The target is a TraR/DksA family transcriptional regulator from Pseudonocardia.

Target sequence: MPVTTHRPPPQRPGRRPGRRPGRREPDPPQLAGLRAALQAERRFRVEQLAVPPSAAVDPDGTALAEVRAAVLDGARRALTDIDDALAAMRQGRYTRCRGCAGPIPWVLLQAIPRTRLCPACQATAVDDAR

Starting nanobody, numbered sequentially along the chain: QVQLQESGGGLVQAGGSLRLSCAASGSISSIVAMGWYRQAPGKQRELVAAITGSDVAEYANSVKGRFTISRDNAANTVYLQMNSLKPEDTAVYYCNVFDLDGGRNYSAYWGQGTQVTVSS

This is the structural model for those sequences.
């Protein structure tokens, strides 16, 4: 890599806002890694939803069926968030909370790449067994 | 169910230091992110610092260089070392934890908050 000195934290002796270290947005390599993580999780969720229903006898039937339905609901909700996150990356809005339009912490995006809400908005949505 | 216990808040003079602790207990699967938020009266809750399980940390610009977040993975505990405290740091500080289960579903938990008051 040639030294692209112009880009790494403004090599220009500018006194413009660009000099302030505000890392609220992932740089392109970080975005590529997050996109790869989202696509890997997307594949997992698609495979999770593709598992055929068991034909085996279930002596407690109702309880196992409810657990499976909850798991599949979680997979569908995750897949919805993954697809929204991928669309948000294409649209330049990935780091913005869907609830308040404020920033989603970078640490949270790195830990849970499909996150679409900042923690404050997530707290208000916590009862949304949605 | 994960329970969070915060400690370490209190009253301190400007220029002083405090160390907050937040211990997570209960049915923990895998804590992937922990952090501290604060809320002053009449203001929205705002990020102070957050840290991943791999120790990647992020800070609000207003606390960078003065506050340090760290974690003890064995104890499921996150700390916030607050140095050079200013009156504008006065707020209720909340711990926040994200736990990721084996199905790759996450749950967010909040502490009840601990008051930090910085006098002039």
């Amino acid at each position: 890599m040639p030294v692209t000195t112009h880009r790494p934290p403004p090599q220009r002796p500018g006194r413009r806002p660009g000099r302030r270290p505000g890392r609220r947005e992932p740089d392109p390599p970080q975005l590529a890694g997050l996109r790869a993580a989202l696509q890997a999780e997307r594949r997992f969720r698609v495979e999770q939803l593709a598992v055929p229903p068991s034909a085996a006898v279930d002596p407690d039937g109702t309880a196992l069926a409810e657990v499976r339905a909850a798991v599949l609901d979680g997979a569908r909700r995750a897949l919805t968030d993954i697809d929204d996150a991928l669309a948000a990356m294409r649209q330049g809005r990935y780091t913005r909370c869907r609830g308040c339009a404020g920033p989603i912490p970078w640490v949270l995006l790195q830990a849970i790449p499909r996150t679409r809400l900042c923690p404050a908005c997530q707290a208000t949505a916590v009862d949304d067994a949605r | 169910q994960v329970q969070l216990q915060e400690s370490g808040g209190g009253l301190v003079q400007a220029g002083g230091s405090l160390r907050l602790s937040c211990a997570a207990s209960g049915s923990i699967s895998s804590i992937v992110a922990m952090g501290w938020y604060r809320q002053a009266p009449g203001k929205q809750r705002e990020l102070v610092a957050a840290i991943t399980g791999s120790d990647v940390a992020e800070y609000a610009n207003s606390v960078k260089g003065r506050f340090t977040i760290s974690r003890d993975n064995a104890a499921n505990t996150v700390y916030l070392q607050m140095n050079s405290l200013k009156p504008e740091d006065t707020a209720v500080y909340y711990c926040n934890v994200f736990d990721l289960d084996g199905g790759r579903n996450y749950s967010a938990y909040w502490g009840q908050g601990t008051q930090v008051t910085v006098s002039s």

All structures and effects on binding described here were computed, and none has been tested by experiment.

The first candidate, A50L+I51F+A57G, was predicted to bind far worse than the starting design. In the binder's CDR2, Ala50 had rested against the target's Val107, which Ile51 and Ala57 only grazed. With the mutations, no reliable binding arrangement emerged. Larger side chains may have crowded the site, or glycine may have loosened the loop, but their effects could not be separated.

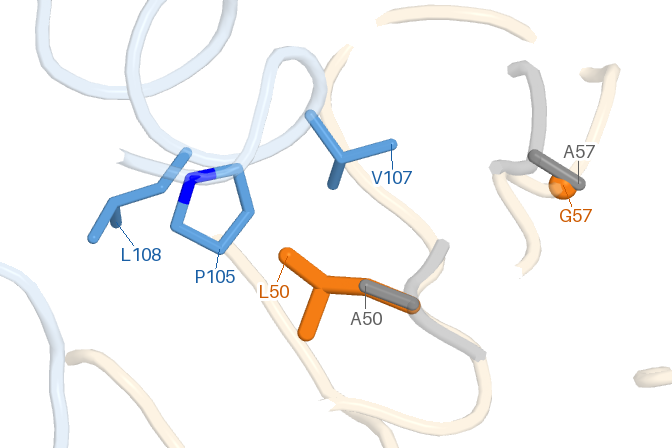
A50L and A57G near target Pro105, Val107 and Leu108, overlaid on the earlier pose, with old side chains gray, new ones orange and target residues blue. In every panel, a dashed line is a polar contact in that particular model; the text goes by what most predictions agree on, which may be fewer bonds.

Y106P in CDR3 likely made a far poorer binder than the starting design. The tyrosine had lain against the target's Ile112 and Arg114, whereas the proline variant could not be placed with confidence. Proline removes the aromatic ring and constrains the backbone, a combination this version of the loop apparently could not absorb.

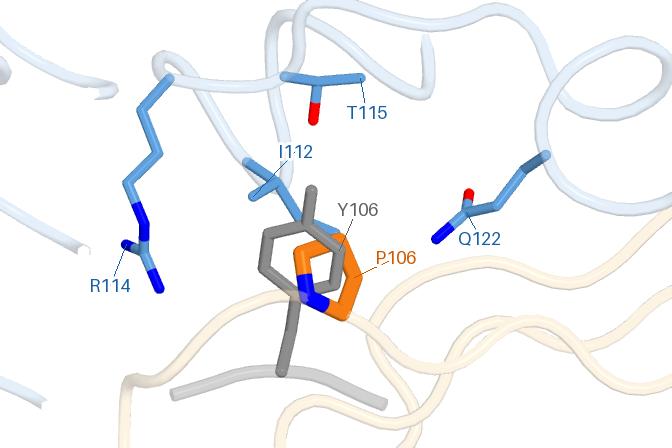
Y106P beside target Ile112, Arg114, Thr115 and Gln122.

If E58G were made, binding would probably be severely compromised. Glu58 in CDR2 had packed against the target's Pro105, Trp106 and Val107 and hydrogen-bonded to the backbone of the latter two. With glycine, no dependable pose was found. A carboxylate suits the exposed backbone NH groups at the start of a helix, so this glutamate plausibly served as an anchor.

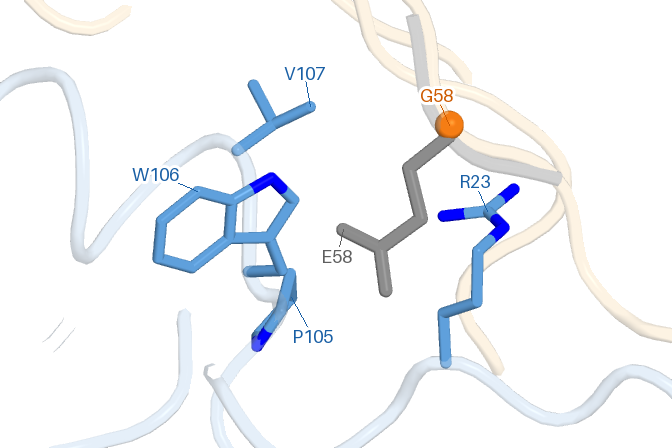
E58G overlaid on the earlier pose, with target Arg23, Pro105, Trp106 and Val107.

With A108Q, predicted binding improved. Ala108 in CDR3 had only brushed the target's Gln122, but glutamine reached the target's Pro119, packing against it and hydrogen-bonding to its backbone. Its length and its amide, which can donate to a carbonyl oxygen, probably both helped. This candidate became the working design.

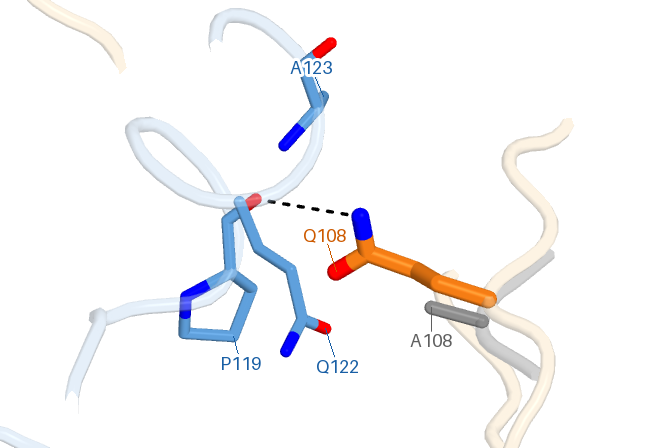
A108Q beside target Pro119, Gln122 and Ala123.

Y106W gave what was likely a poorer binder than the working design. Tyrosine had contacted the target's Ile112 and Arg114. Tryptophan kept Ile112, left Arg114 and spread across Leu108, Thr115, Pro119 and Gln122, while the binder's Phe98 lost its hold on Gln122. The larger ring may have competed with its neighbor for the same surface.

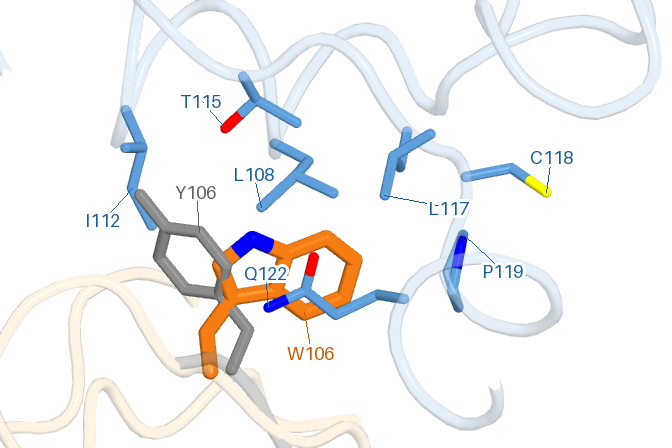
Y106W with target Leu108, Ile112, Thr115, Pro119 and Gln122, the old binder overlaid on the new pose.

Making N105E would probably strengthen binding. Asn105 in CDR3 had made only glancing contact with the target's Gly74 and Arg114, whereas glutamate formed a salt bridge with the target's Arg45. A longer, negatively charged side chain seemed well matched to this arginine-bearing patch. The mutation joined A108Q in the working design.

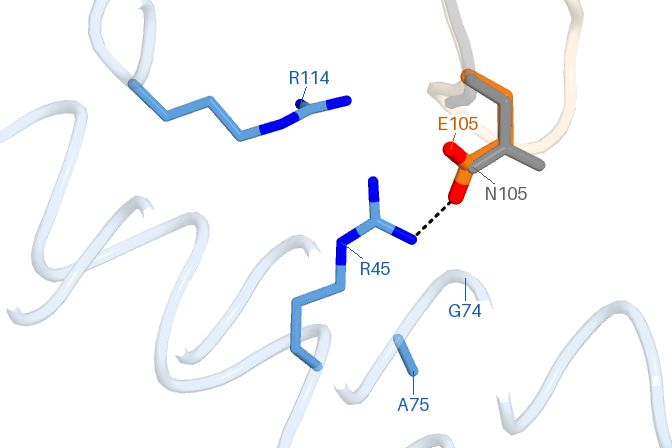
N105E among target Arg45, Gly74, Ala75 and Arg114.

As for Y106T, predicted binding suffered. In the updated working design, the binder's Tyr106 packed against the target's Ile112, Arg114 and Gln122 and also hydrogen-bonded to Gln122. Threonine retained only Ile112. Although it too carries a hydroxyl, it was presumably too short to reach the other partners.

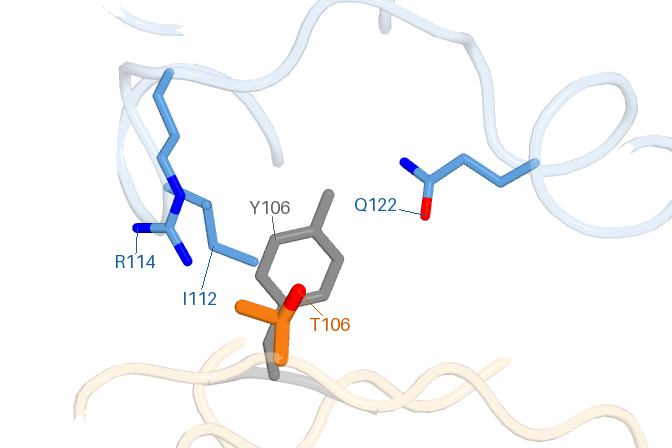
Y106T with target Ile112, Arg114 and Gln122.

Y106E likely produced a far poorer binder than the working design. Glutamate stayed against the target's Ile112 and formed a salt bridge with Arg114, but gave up the tyrosine's packing on Arg114 and all contact with Gln122. The ion pair may not have repaid those losses, or the cost of stripping water from a charge beside a hydrophobic residue.

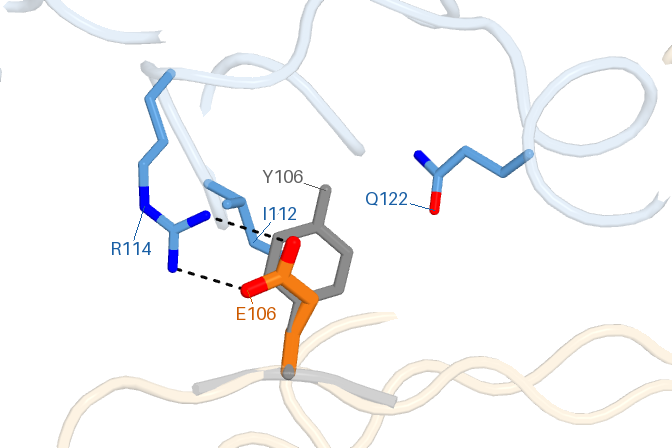
Y106E with target Ile112, Arg114 and Gln122.

Were G103L introduced, binding would probably be much the same. Gly103 in CDR3 had lightly touched the target's Arg45, and leucine just skimmed the target's Val71. There seemed to be room for a side chain, but it buried little surface in this setting, and the working design kept glycine.

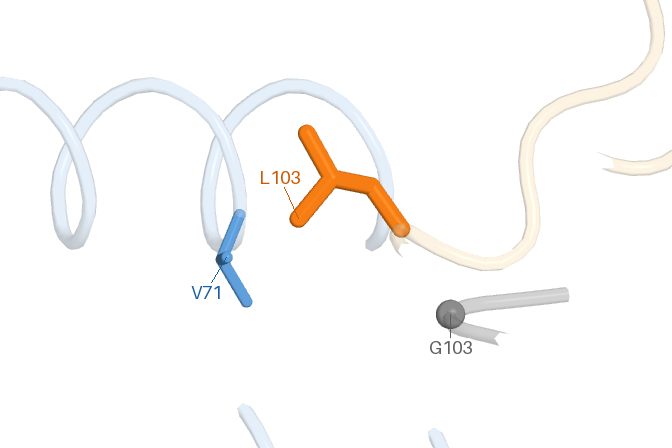
G103L near target Val71.

In the case of V56L, predicted binding was essentially unaffected. Val56 in CDR2 had sat at the fringe of the target's Val107 and Gln110. Leucine settled against Gln110, while the binder's Tyr106 stopped packing on the target's Gln122. The gain and loss may have offset each other, and the mutation was not retained.

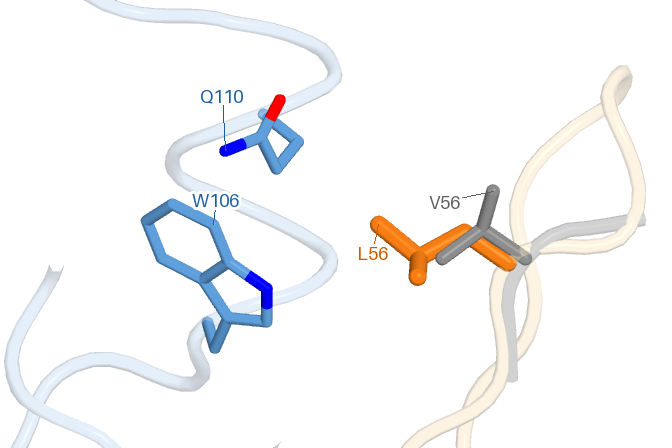
V56L beside target Trp106 and Gln110.

Y59R left the binder likely on par with the working design. Tyr59 in CDR2 had only fleeting contact with Gly22, in a target loop, and arginine found no lasting partner. The position appeared to contribute little to recognition, and tyrosine stayed.

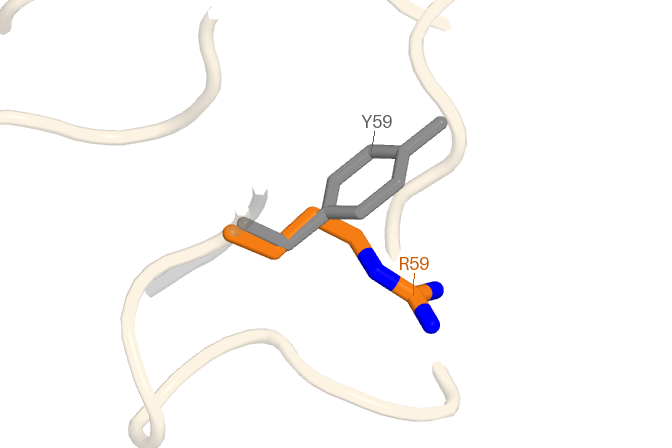
Y59R, with no target residue near enough to be drawn.

If Q108V were made, binding would probably be greatly weakened. The binder's Gln108 had packed on the target's Pro119 and hydrogen-bonded to its backbone; valine did neither and leaned on the target's Gln122 instead. Together with the earlier alanine, this suggested that the position needed reach and a polar tip more than a small hydrophobic group.

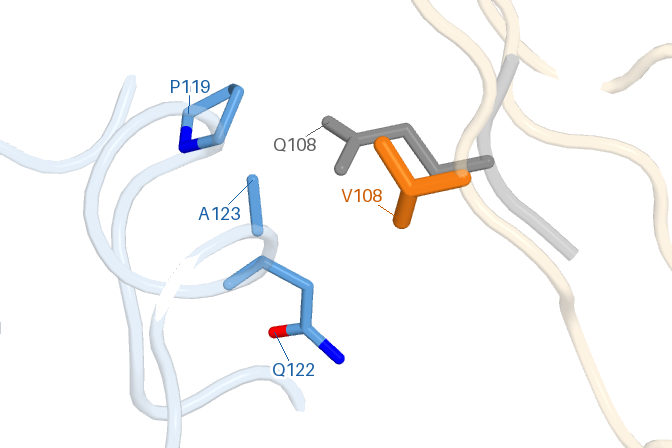
Q108V with target Pro119, Gln122 and Ala123.

With R104G, predicted binding declined. Glycine preserved the hydrogen bonds from this part of the CDR3 backbone to the target's Arg45 and Arg114, but lost the arginine's packing against the target's Phe44. Nearby, the binder's Glu105 lost its salt bridge to Arg45, and its Tyr106 no longer packed on the target's Gln122. Arginine can lie flat against an aromatic ring, and that support may have steadied the whole loop.

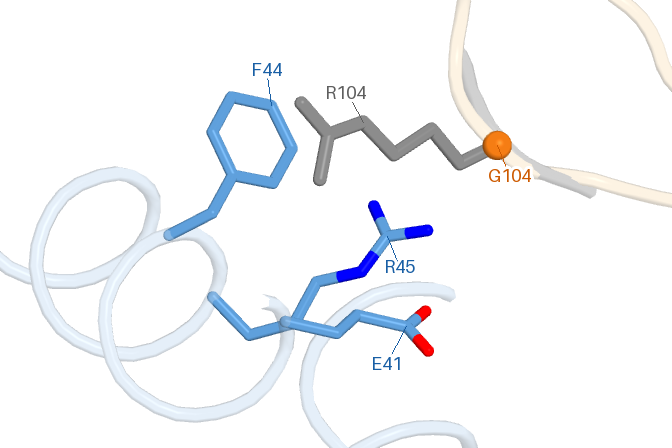
R104G beside target Glu41, Phe44 and Arg45.

A50V was likely a far poorer binder than the working design. Both alanine and valine met the target's Val107. Elsewhere, the binder's Val56, Gln108 and Trp110 gained packing on the target's Val107, Gln122 and Ala123, respectively, while its Tyr106 lost packing on Gln122. These contacts did not explain so large a drop. Since the first candidate had also enlarged position 50, one possibility was that space there was tight.

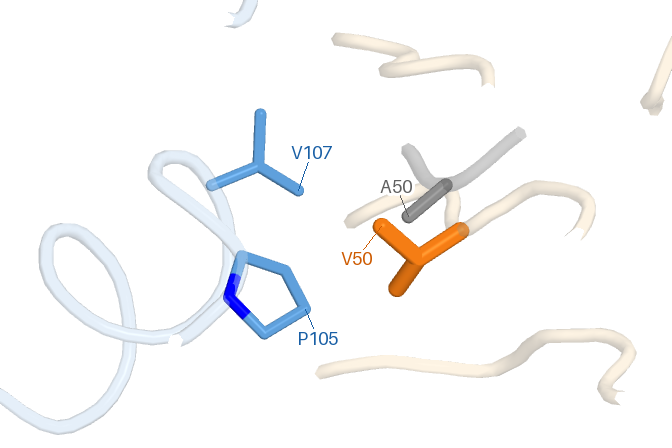
A50V next to target Pro105 and Val107.

Making A33L+G103L+Y106P would probably improve binding. Ala33 in CDR1 had scarcely reached the target's Val107 and Ala111, whereas leucine packed against Val107 and Leu108. The binder's Leu103 now packed on the target's Val71 and hydrogen-bonded through its backbone to Arg45. Its Pro106 kept the target's Ile112 but surrendered the tyrosine's contacts with Arg114 and Gln122. The binder's Ala50 also came off Val107, and the backbone of its Arg104 lost the hydrogen bond to Arg114.

Alone, G103L had been neutral, and Y106P had fared very badly in the starting design. Leu33 may have filled a hydrophobic gap, or proline may have suited a loop that now held Leu103, Glu105 and Gln108. No single mutation could be credited, and all three entered the working design.

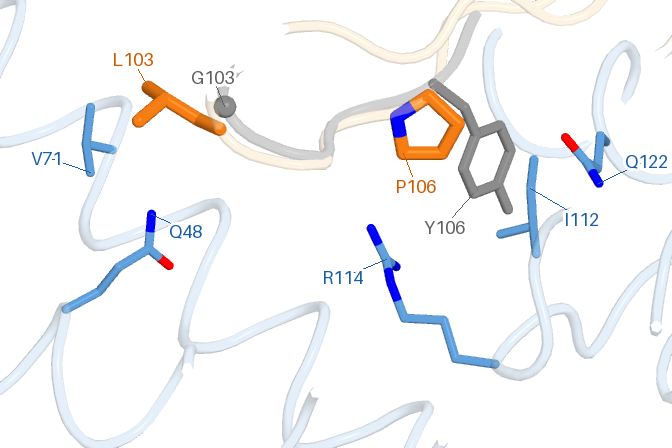
Y106P and G103L with target Gln48, Val71, Ile112, Arg114 and Gln122.

On combining E58M+F98V+L103Y, predicted binding suffered badly. The binder's Glu58 had gripped the target's Pro105, Trp106 and Val107, its Phe98 in CDR3 had covered Leu108, Ile112, Pro119 and Gln122, and its Leu103 had engaged Arg45 and Val71. The variant yielded no trustworthy arrangement. Methionine cannot reproduce a carboxylate's hydrogen bonds, valine covers less than phenylalanine, and tyrosine is bulkier than leucine, so any of them could have contributed.

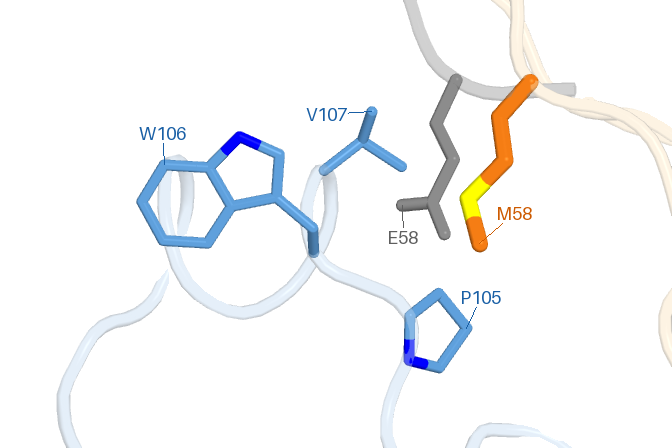
E58M beside target Pro105, Trp106 and Val107.

F98E likely made a poorer binder than the working design. Glutamate still met the target's Leu108 and Ile112 but lacked the ring's contacts with Pro119 and Gln122. The binder's Gln108 picked up packing and a hydrogen bond with Gln122, and the backbone of its Arg104 regained the bond to the target's Arg114. These additions apparently did not compensate for placing a charge on a largely nonpolar surface.

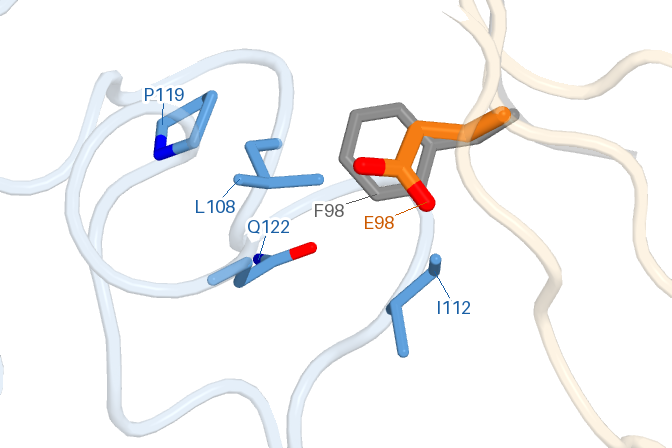
F98E with target Leu108, Ile112, Pro119 and Gln122.

Were L33W made, binding would probably be heavily compromised. Tryptophan kept leucine's contacts with the target's Val107 and Leu108 and added Pro105. The binder's Val56 gained packing on Val107 and its Arg104 recovered the backbone bond to the target's Arg114, but its Gln108 lost the hydrogen bond to the target's Pro119. The bulky indole may have shifted the binder enough to break that bond, so more contact did not mean a better fit.

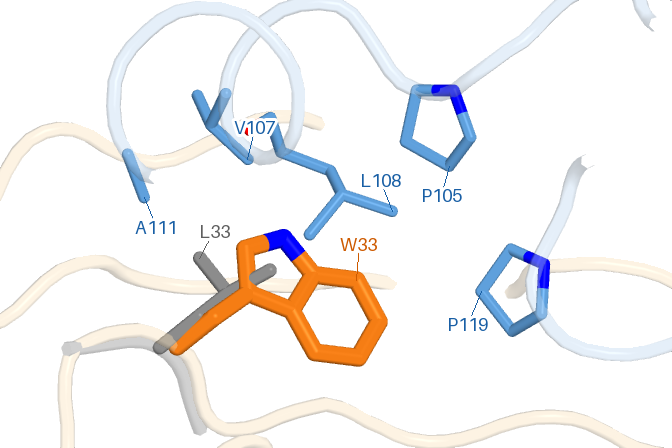
L33W among target Pro105, Val107, Leu108, Ala111 and Pro119.

The best design overall carried A33L+G103L+N105E+Y106P+A108Q. It had a confidently modeled interface and was predicted to bind far better than the starting nanobody.

Final sequence: QVQLQESGGGLVQAGGSLRLSCAASGSISSIVLMGWYRQAPGKQRELVAAITGSDVAEYANSVKGRFTISRDNAANTVYLQMNSLKPEDTAVYYCNVFDLDGLREPSQYWGQGTQVTVSS

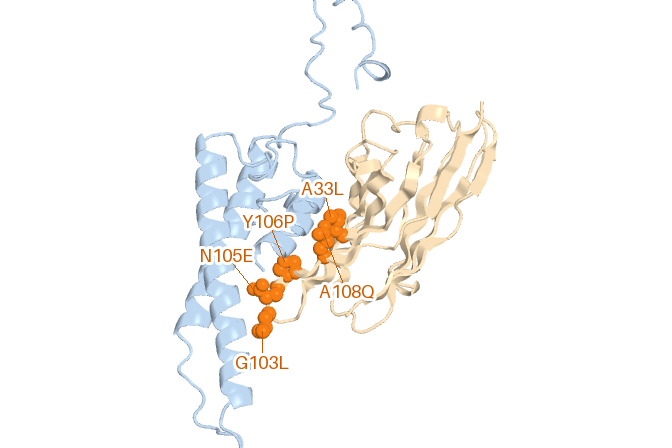
The final complex, with the target pale blue, the binder pale orange and side chains that differ from the start shown as orange spheres.

The predictions favored a binder that covered the target's hydrophobic stretch from Pro105 to Ile112, along with Pro119, using side chains of well-matched size. On the binder, that meant an aromatic ring at 98, leucine rather than tryptophan at 33, and a small alanine at 50. The binder's Val32, Thr52 and framework residues Tyr37, Leu47 and Trp110 completed this surface, although they were never varied.

Around that core, the models favored polar groups with specific partners: the binder's Glu58 at the backbone of the target's Trp106 and Val107, its Gln108 at the backbone of the target's Pro119, and its Glu105, which in the final design paired with both Arg45 and Arg114 of the target. The binder's Arg104 was preferred against the target's Phe44. Binder position 106 depended on context, with tyrosine outperforming every single substitution and proline succeeding only in a candidate that also had Leu33 and Leu103. The substitutions at binder positions 56 and 59 made little difference.

The predictions weighed against glycine at binder positions 58 and 104, a short nonpolar residue at 108, negative charge at 98 or 106, and extra bulk such as valine at 50 or tryptophan at 33 or 106, even when such changes added contacts.